# Nanobody variants against acylphosphatase

Target, acylphosphatase: MSDEARITAWVRGRVQGVGFRWFTRENALEIGGLTGFALNLDDGRVQVVAEGPRENCHRLLDWLRSGDTPGRVDGVTEIWDTPRGGYEGFQVR

Starting nanobody, numbered sequentially along its chain: QLQLVESGGGLVQAGGSMRLSCAASRNIIDYFLGWHRQAPGKQRELVAKILDDVAQYADSVKGRFTISRDNTKNTVYLQMNSLKVEDTAVYYCAATELSSSTRYWGQGTQVTVSS

All structures were predicted, and the gains and losses in binding were computed from their interfaces rather than measured.

## The CDR loops along the target helix

Round 1 combined replacements in CDR1 and CDR2, F32K/V54Y, and gave a large predicted loss against the starting design, which remained the parent (the best design so far). Binder Phe32 had rested against target Trp22, Phe23 and Glu26, and binder Val54 against Phe23. The variant could not be placed reliably on the target. Lysine may have been a poor substitute for a ring among aromatic neighbours, or tyrosine too bulky for the valine site, but this round could not separate the two.

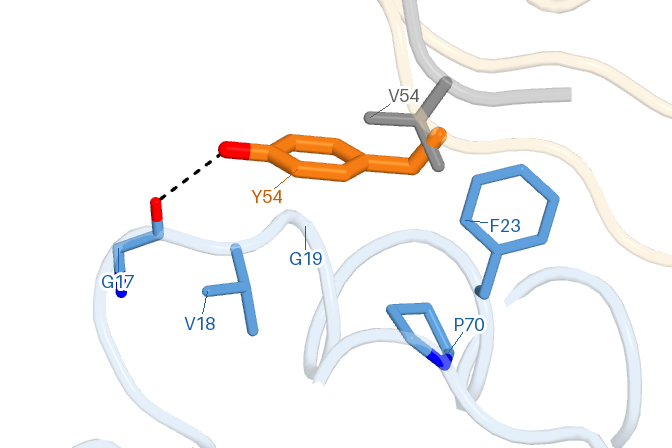
V54Y with target Gly17, Val18, Gly19, Phe23 and Pro70, showing the old side chain in gray, the new one in orange and target residues in blue. In every panel, a dashed line is a polar contact in that particular model; the text goes by what most predictions agree on, which may be fewer bonds.

In round 2, R103Y in CDR3 produced a large predicted loss. The parent's Arg103 formed a salt bridge with target Glu26, whereas the tyrosine variant had no dependable bound arrangement. Tyrosine can donate a hydrogen bond but has no positive charge, which this acidic part of the helix probably favored.

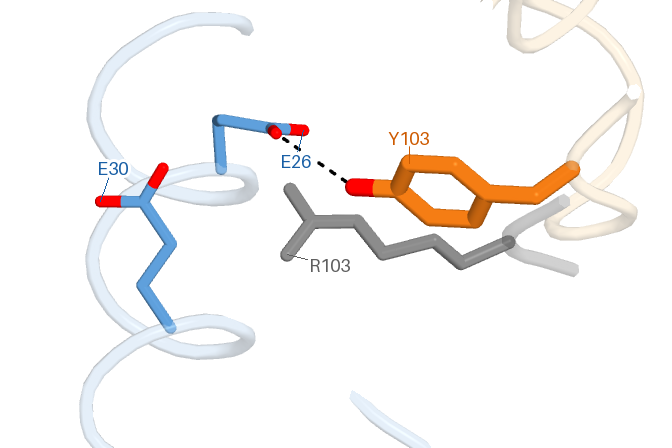
R103Y beside target Glu26 and Glu30.

Round 3 tested F32V alone, and the result was a large predicted loss. With the CDR1 ring no longer there to cover target Trp22, Phe23 and Glu26, the nanobody's placement became uncertain. Valine is hydrophobic but short and branched, so the site seemed to need the reach or flat face of phenylalanine as well as its nonpolar character.

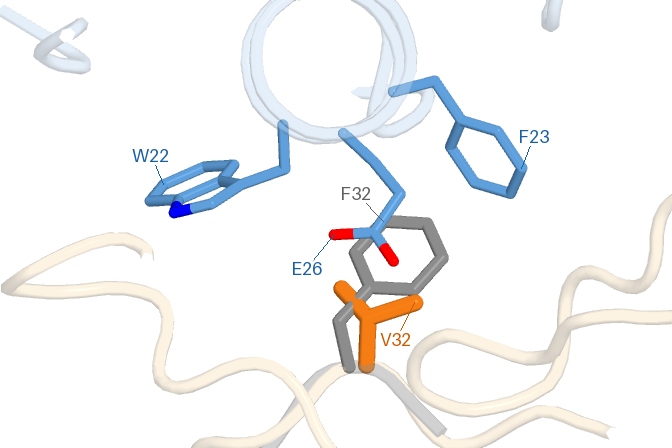
F32V laid onto the parent's pose, with target Trp22, Phe23 and Glu26.

A large predicted loss followed L98D in round 4. Leu98, in the binder's CDR3, had leaned its side chain on target Trp22 while its backbone hydrogen-bonded to target Arg25. No trustworthy complex emerged with aspartate. Although an acid might seem a natural partner for the nearby arginine, trading a hydrophobic contact for a charge beside the tryptophan was probably too costly.

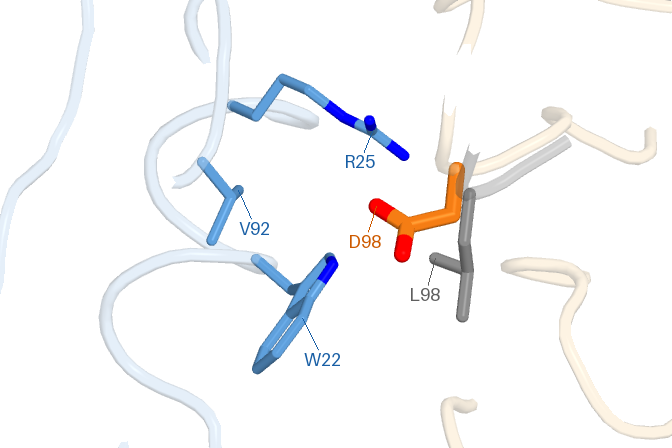
L98D laid onto the parent's pose, with target Trp22, Arg25 and Val92.

Round 5 made the CDR2 replacement L51M, which brought a large predicted loss. Binder Leu51 had touched target Trp22 and Phe23, and the methionine variant's position was too uncertain to assign contacts. The contacts did not explain so strong a response to a conservative change, though the compact leucine may have fitted the rings better than a flexible, unbranched chain.

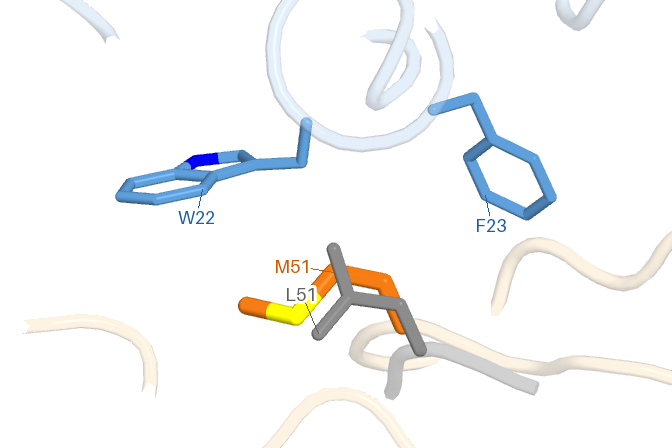
L51M next to target Trp22 and Phe23.

K49H/Q56Y, both in CDR2, led to a large predicted loss in round 6. Binder Lys49 and Gln56 had each lain against target Phe23, with the lysine also forming a salt bridge to target Glu30 and the glutamine a hydrogen bond to the backbone of target Asp68. The variant found no convincing orientation. A shorter, mostly neutral histidine would probably give up the salt bridge, and tyrosine might crowd its site, but neither replacement was tested alone.

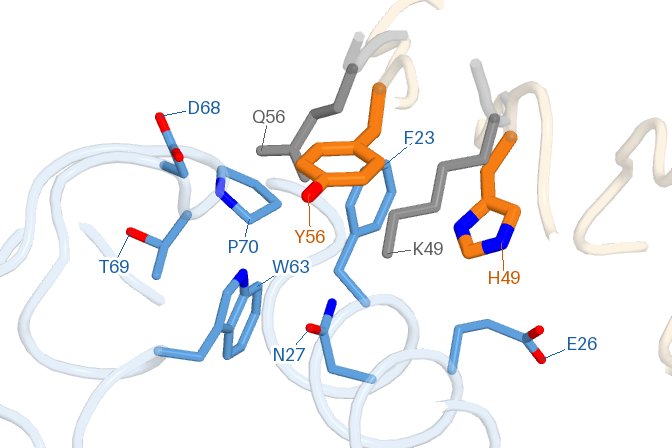
K49H/Q56Y among target Phe23, Glu26, Asn27, Trp63, Asp68, Thr69 and Pro70.

## CDR3 and CDR1 near target Arg25 and Glu26

Round 7 introduced S101A in CDR3 and gave a predicted gain. Binder Ser101 had hydrogen-bonded to target Arg25 and sat against target Leu29, while alanine only grazed them. Since contact decreased, the contacts did not account for the improvement. One possibility is that the serine's hydrogen bond was worth little in competition with water. The S101A variant became the parent.

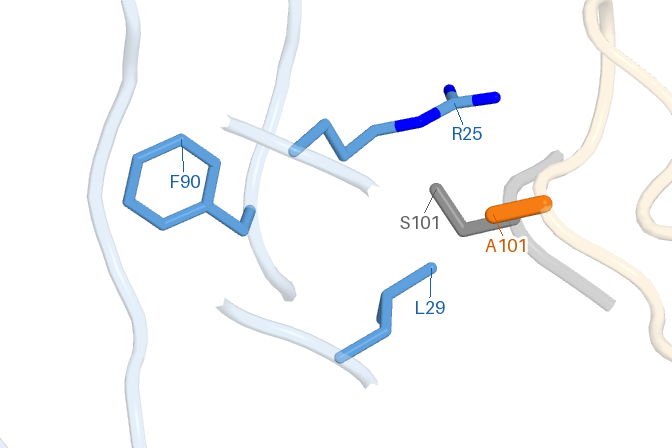
S101A with target Arg25, Leu29 and Phe90.

In round 8, F32H in CDR1 caused a large predicted loss. Phenylalanine had met target Trp22, Phe23 and Glu26, but the histidine variant yielded no reliable complex. Histidine keeps a flat aromatic ring, though a smaller and more polar one. Together with the valine result, this suggested that binder position 32 needed size and hydrophobicity at once.

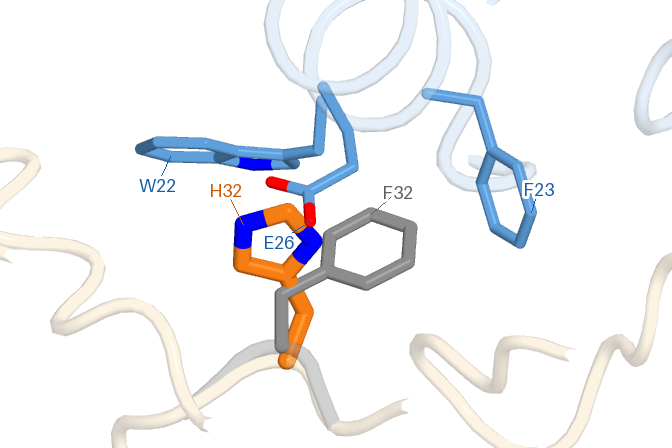
F32H laid onto the parent's pose, with target Trp22, Phe23 and Glu26.

## CDR2 at the target loops and CDR3 at the helix

Round 9 paired V54I/Q56L in CDR2, for a predicted gain. Binder Val54 had contacted target Phe23, and the larger isoleucine kept that contact while reaching target Val18. Binder Leu56 gave up glutamine's hydrogen bond to the target Asp68 backbone, stayed against Phe23 and added target Thr69. Elsewhere, binder Ala101 settled against target Leu29. Broader nonpolar coverage around Phe23 was a plausible cause, although the credit could not be divided between the replacements. Both were carried forward.

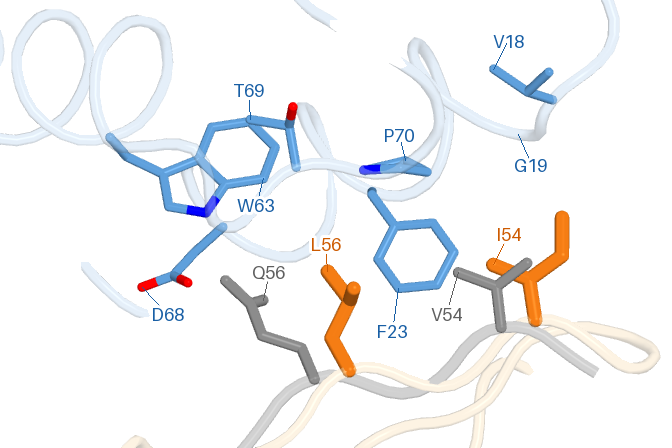
V54I/Q56L among target Val18, Gly19, Phe23, Trp63, Asp68, Thr69 and Pro70.

A predicted gain came from T96R in round 10. Thr96, in the binder's CDR3, had made a hydrogen bond to target Glu26. Arginine formed a salt bridge with that glutamate and lay along both it and target Leu29, so it appeared to supply complementary charge and extra packing together. Binder Leu56 also picked up target Pro70, while binder Ala101 eased away from Leu29. The new parent carried V54I/Q56L/T96R/S101A.

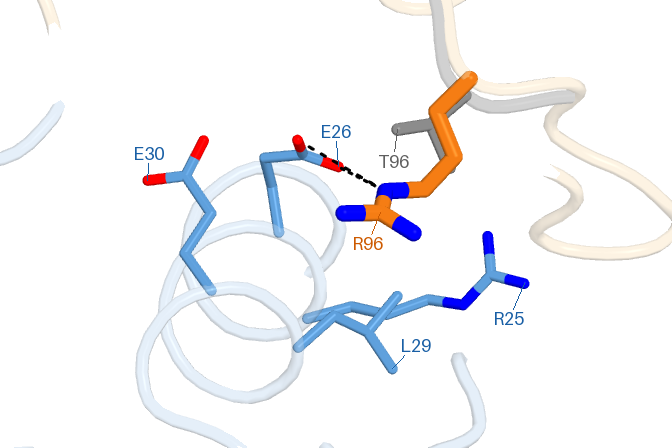
T96R with target Arg25, Glu26, Leu29 and Glu30.

Round 11 changed CDR2 and CDR3 together with I54L/A101V, resulting in a large predicted loss. In this parent, Ile54 touched target Val18, Phe23 and Pro70, of which leucine retained only Phe23. Binder Val101 pressed against target Leu29, where alanine had only brushed Arg25 and Leu29, and binder Ser100 gained a backbone hydrogen bond to Arg25. The thinner contact with the target loops may have outweighed those additions, but a cost from the valine could not be excluded.

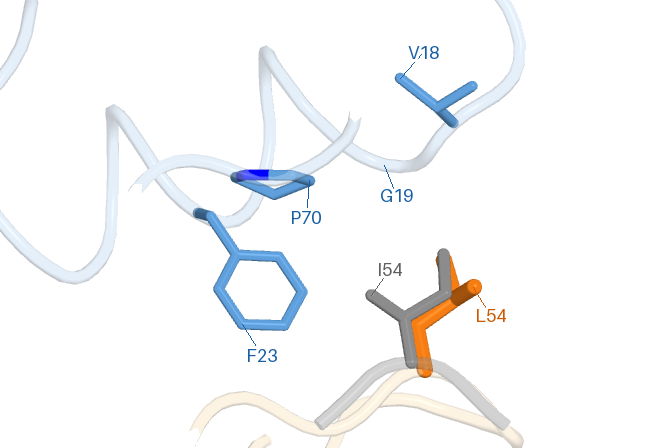
I54L with target Val18, Gly19, Phe23 and Pro70.

The CDR3 pair L98D/R103N registered a large predicted loss in round 12. The parent's Leu98 still contacted target Trp22 and, through its backbone, Arg25, and its Arg103 by then formed salt bridges to target Glu26 and Glu30. The variant had no well-defined place on the target. L98D alone had been damaging in an earlier parent and may have sufficed here, while neutral asparagine could not have reproduced the salt bridges.

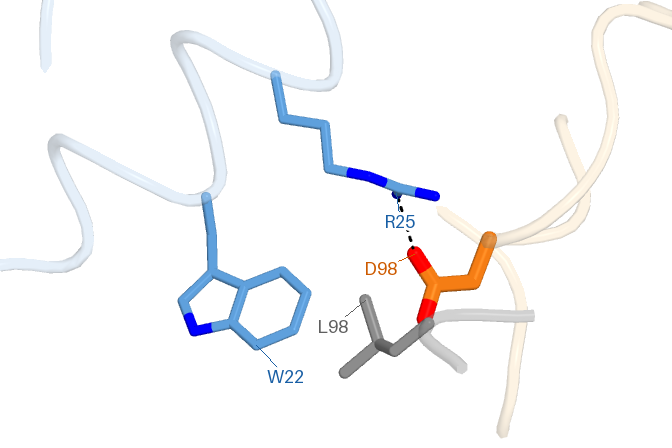
L98D beside target Trp22 and Arg25.

## Target Glu26 and the neighbouring surface

Round 13 reversed a CDR3 charge with R96E, and a large predicted loss resulted. Binder Arg96 had paired with target Glu26 and packed along Glu26 and Leu29, whereas glutamate left the bound arrangement unresolved. Repulsion was the likely reason, since the replacement would have put an acid near target Glu26 and Glu30.

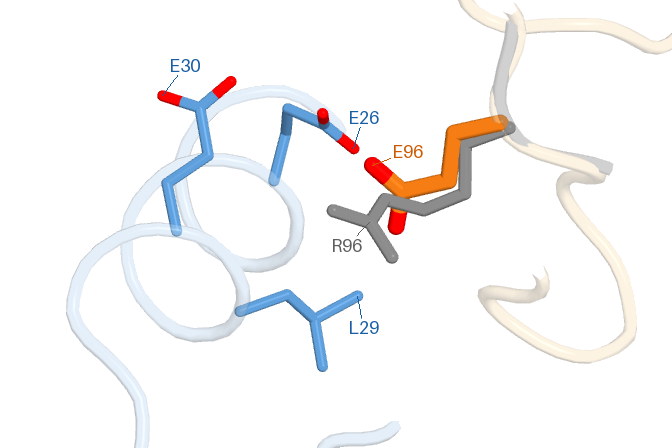
R96E laid onto the parent's pose, with target Glu26, Leu29 and Glu30.

With R96H, round 14 showed a large predicted loss. Histidine still touched target Glu26 and Leu29, as arginine had, but it made a hydrogen bond to Glu26 in place of the salt bridge. Because the same neighbours remained in contact, the comparison pointed to arginine's positive charge as an important part of its contribution.

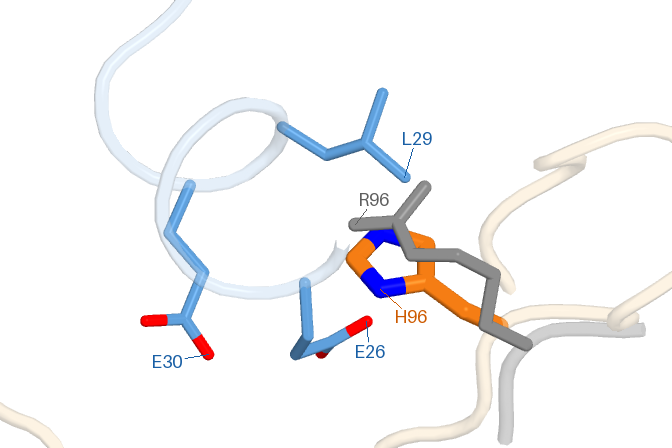
R96H with target Glu26, Leu29 and Glu30.

In round 15, R96W amounted to a large predicted loss. Where arginine had bridged to target Glu26 and extended over Leu29, the tryptophan variant could not be positioned with any certainty. Tryptophan offers ample surface for packing, but it is rigid and uncharged, and bulk apparently did not substitute for a flexible, positive side chain.

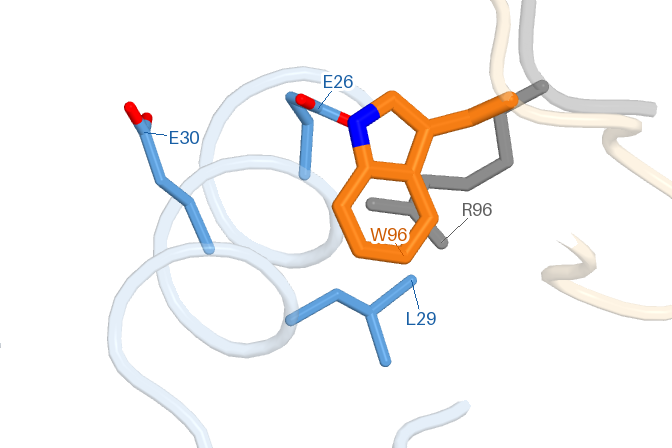
R96W with target Glu26, Leu29 and Glu30.

Round 16 placed tyrosines in CDR2 and CDR3 with L56Y/R103Y, at a large predicted loss. Binder Leu56 had nestled among target Phe23, Thr69 and Pro70, and binder Arg103 had paired with target Glu26 and Glu30. No credible complex was obtained for the variant. R103Y had been harmful by itself in round 2 and could explain this result. Tyrosine at position 56 appeared only alongside other replacements, so its own effect stayed unknown.

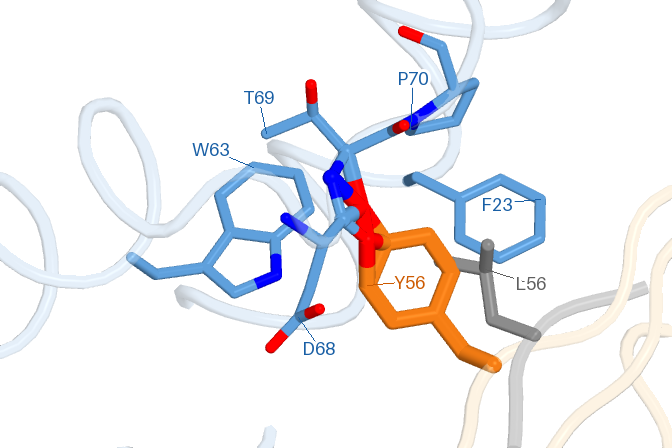
L56Y among target Phe23, Trp63, Asp68, Thr69 and Pro70.

R96N, in round 17, gave a large predicted loss. Asparagine hydrogen-bonded to target Glu26 but lacked arginine's salt bridge and its packing against Glu26 and Leu29. This resembled the contact made by the original threonine, again suggesting that a short, neutral donor offered less here than a long, charged one.

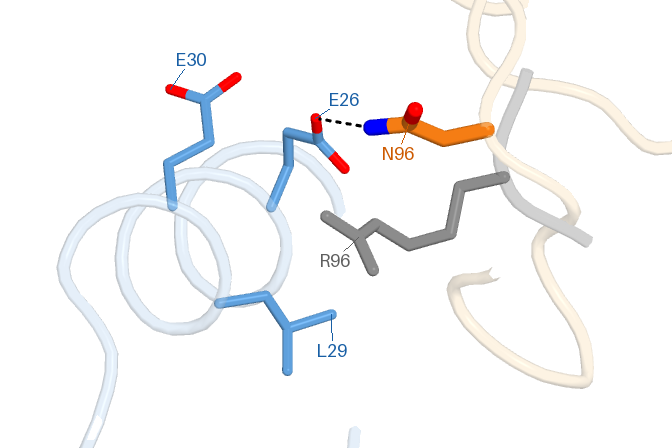
R96N with target Glu26, Leu29 and Glu30.

## The whole interface

The best design overall was the round 10 variant, V54I/Q56L/T96R/S101A. It showed a large predicted gain over the starting nanobody, and its interface was modelled with confidence.

Its sequence: QLQLVESGGGLVQAGGSMRLSCAASRNIIDYFLGWHRQAPGKQRELVAKILDDIALYADSVKGRFTISRDNTKNTVYLQMNSLKVEDTAVYYCAARELSSATRYWGQGTQVTVSS

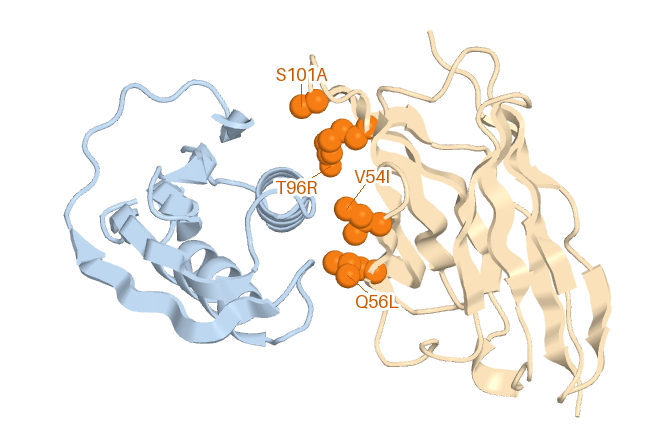
The whole final complex, with the target in pale blue, the binder in pale orange and the side chains that differ from the start as orange spheres.

The predictions favored a closely fitted hydrophobic surface over target Trp22 and Phe23, supplied by binder Phe32, Leu51 and Leu98. Beside it, they favored the aliphatic pair Ile54 and Leu56, which extended coverage from Phe23 to target Val18, Thr69 and Pro70. Shape seemed to matter along with hydrophobicity, since valine at position 32 and methionine at position 51 each brought a large predicted loss.

Opposite target Glu26 and Glu30, the predictions favored long, positive side chains, most clearly binder Arg96 and Arg103. Binder Lys49 also bridged to Glu30, and framework Lys62 to target Asp68, though neither was tested alone. Binder Asp59 lay close to the like-charged Asp68, with an untested effect. At binder position 101, alanine was preferred to serine despite making little contact.

By these predictions, the things to avoid were smaller or more polar residues at binder position 32, an acid at 96 or 98, and neutral substitutes for the arginines at 96 and 103, even those able to form hydrogen bonds.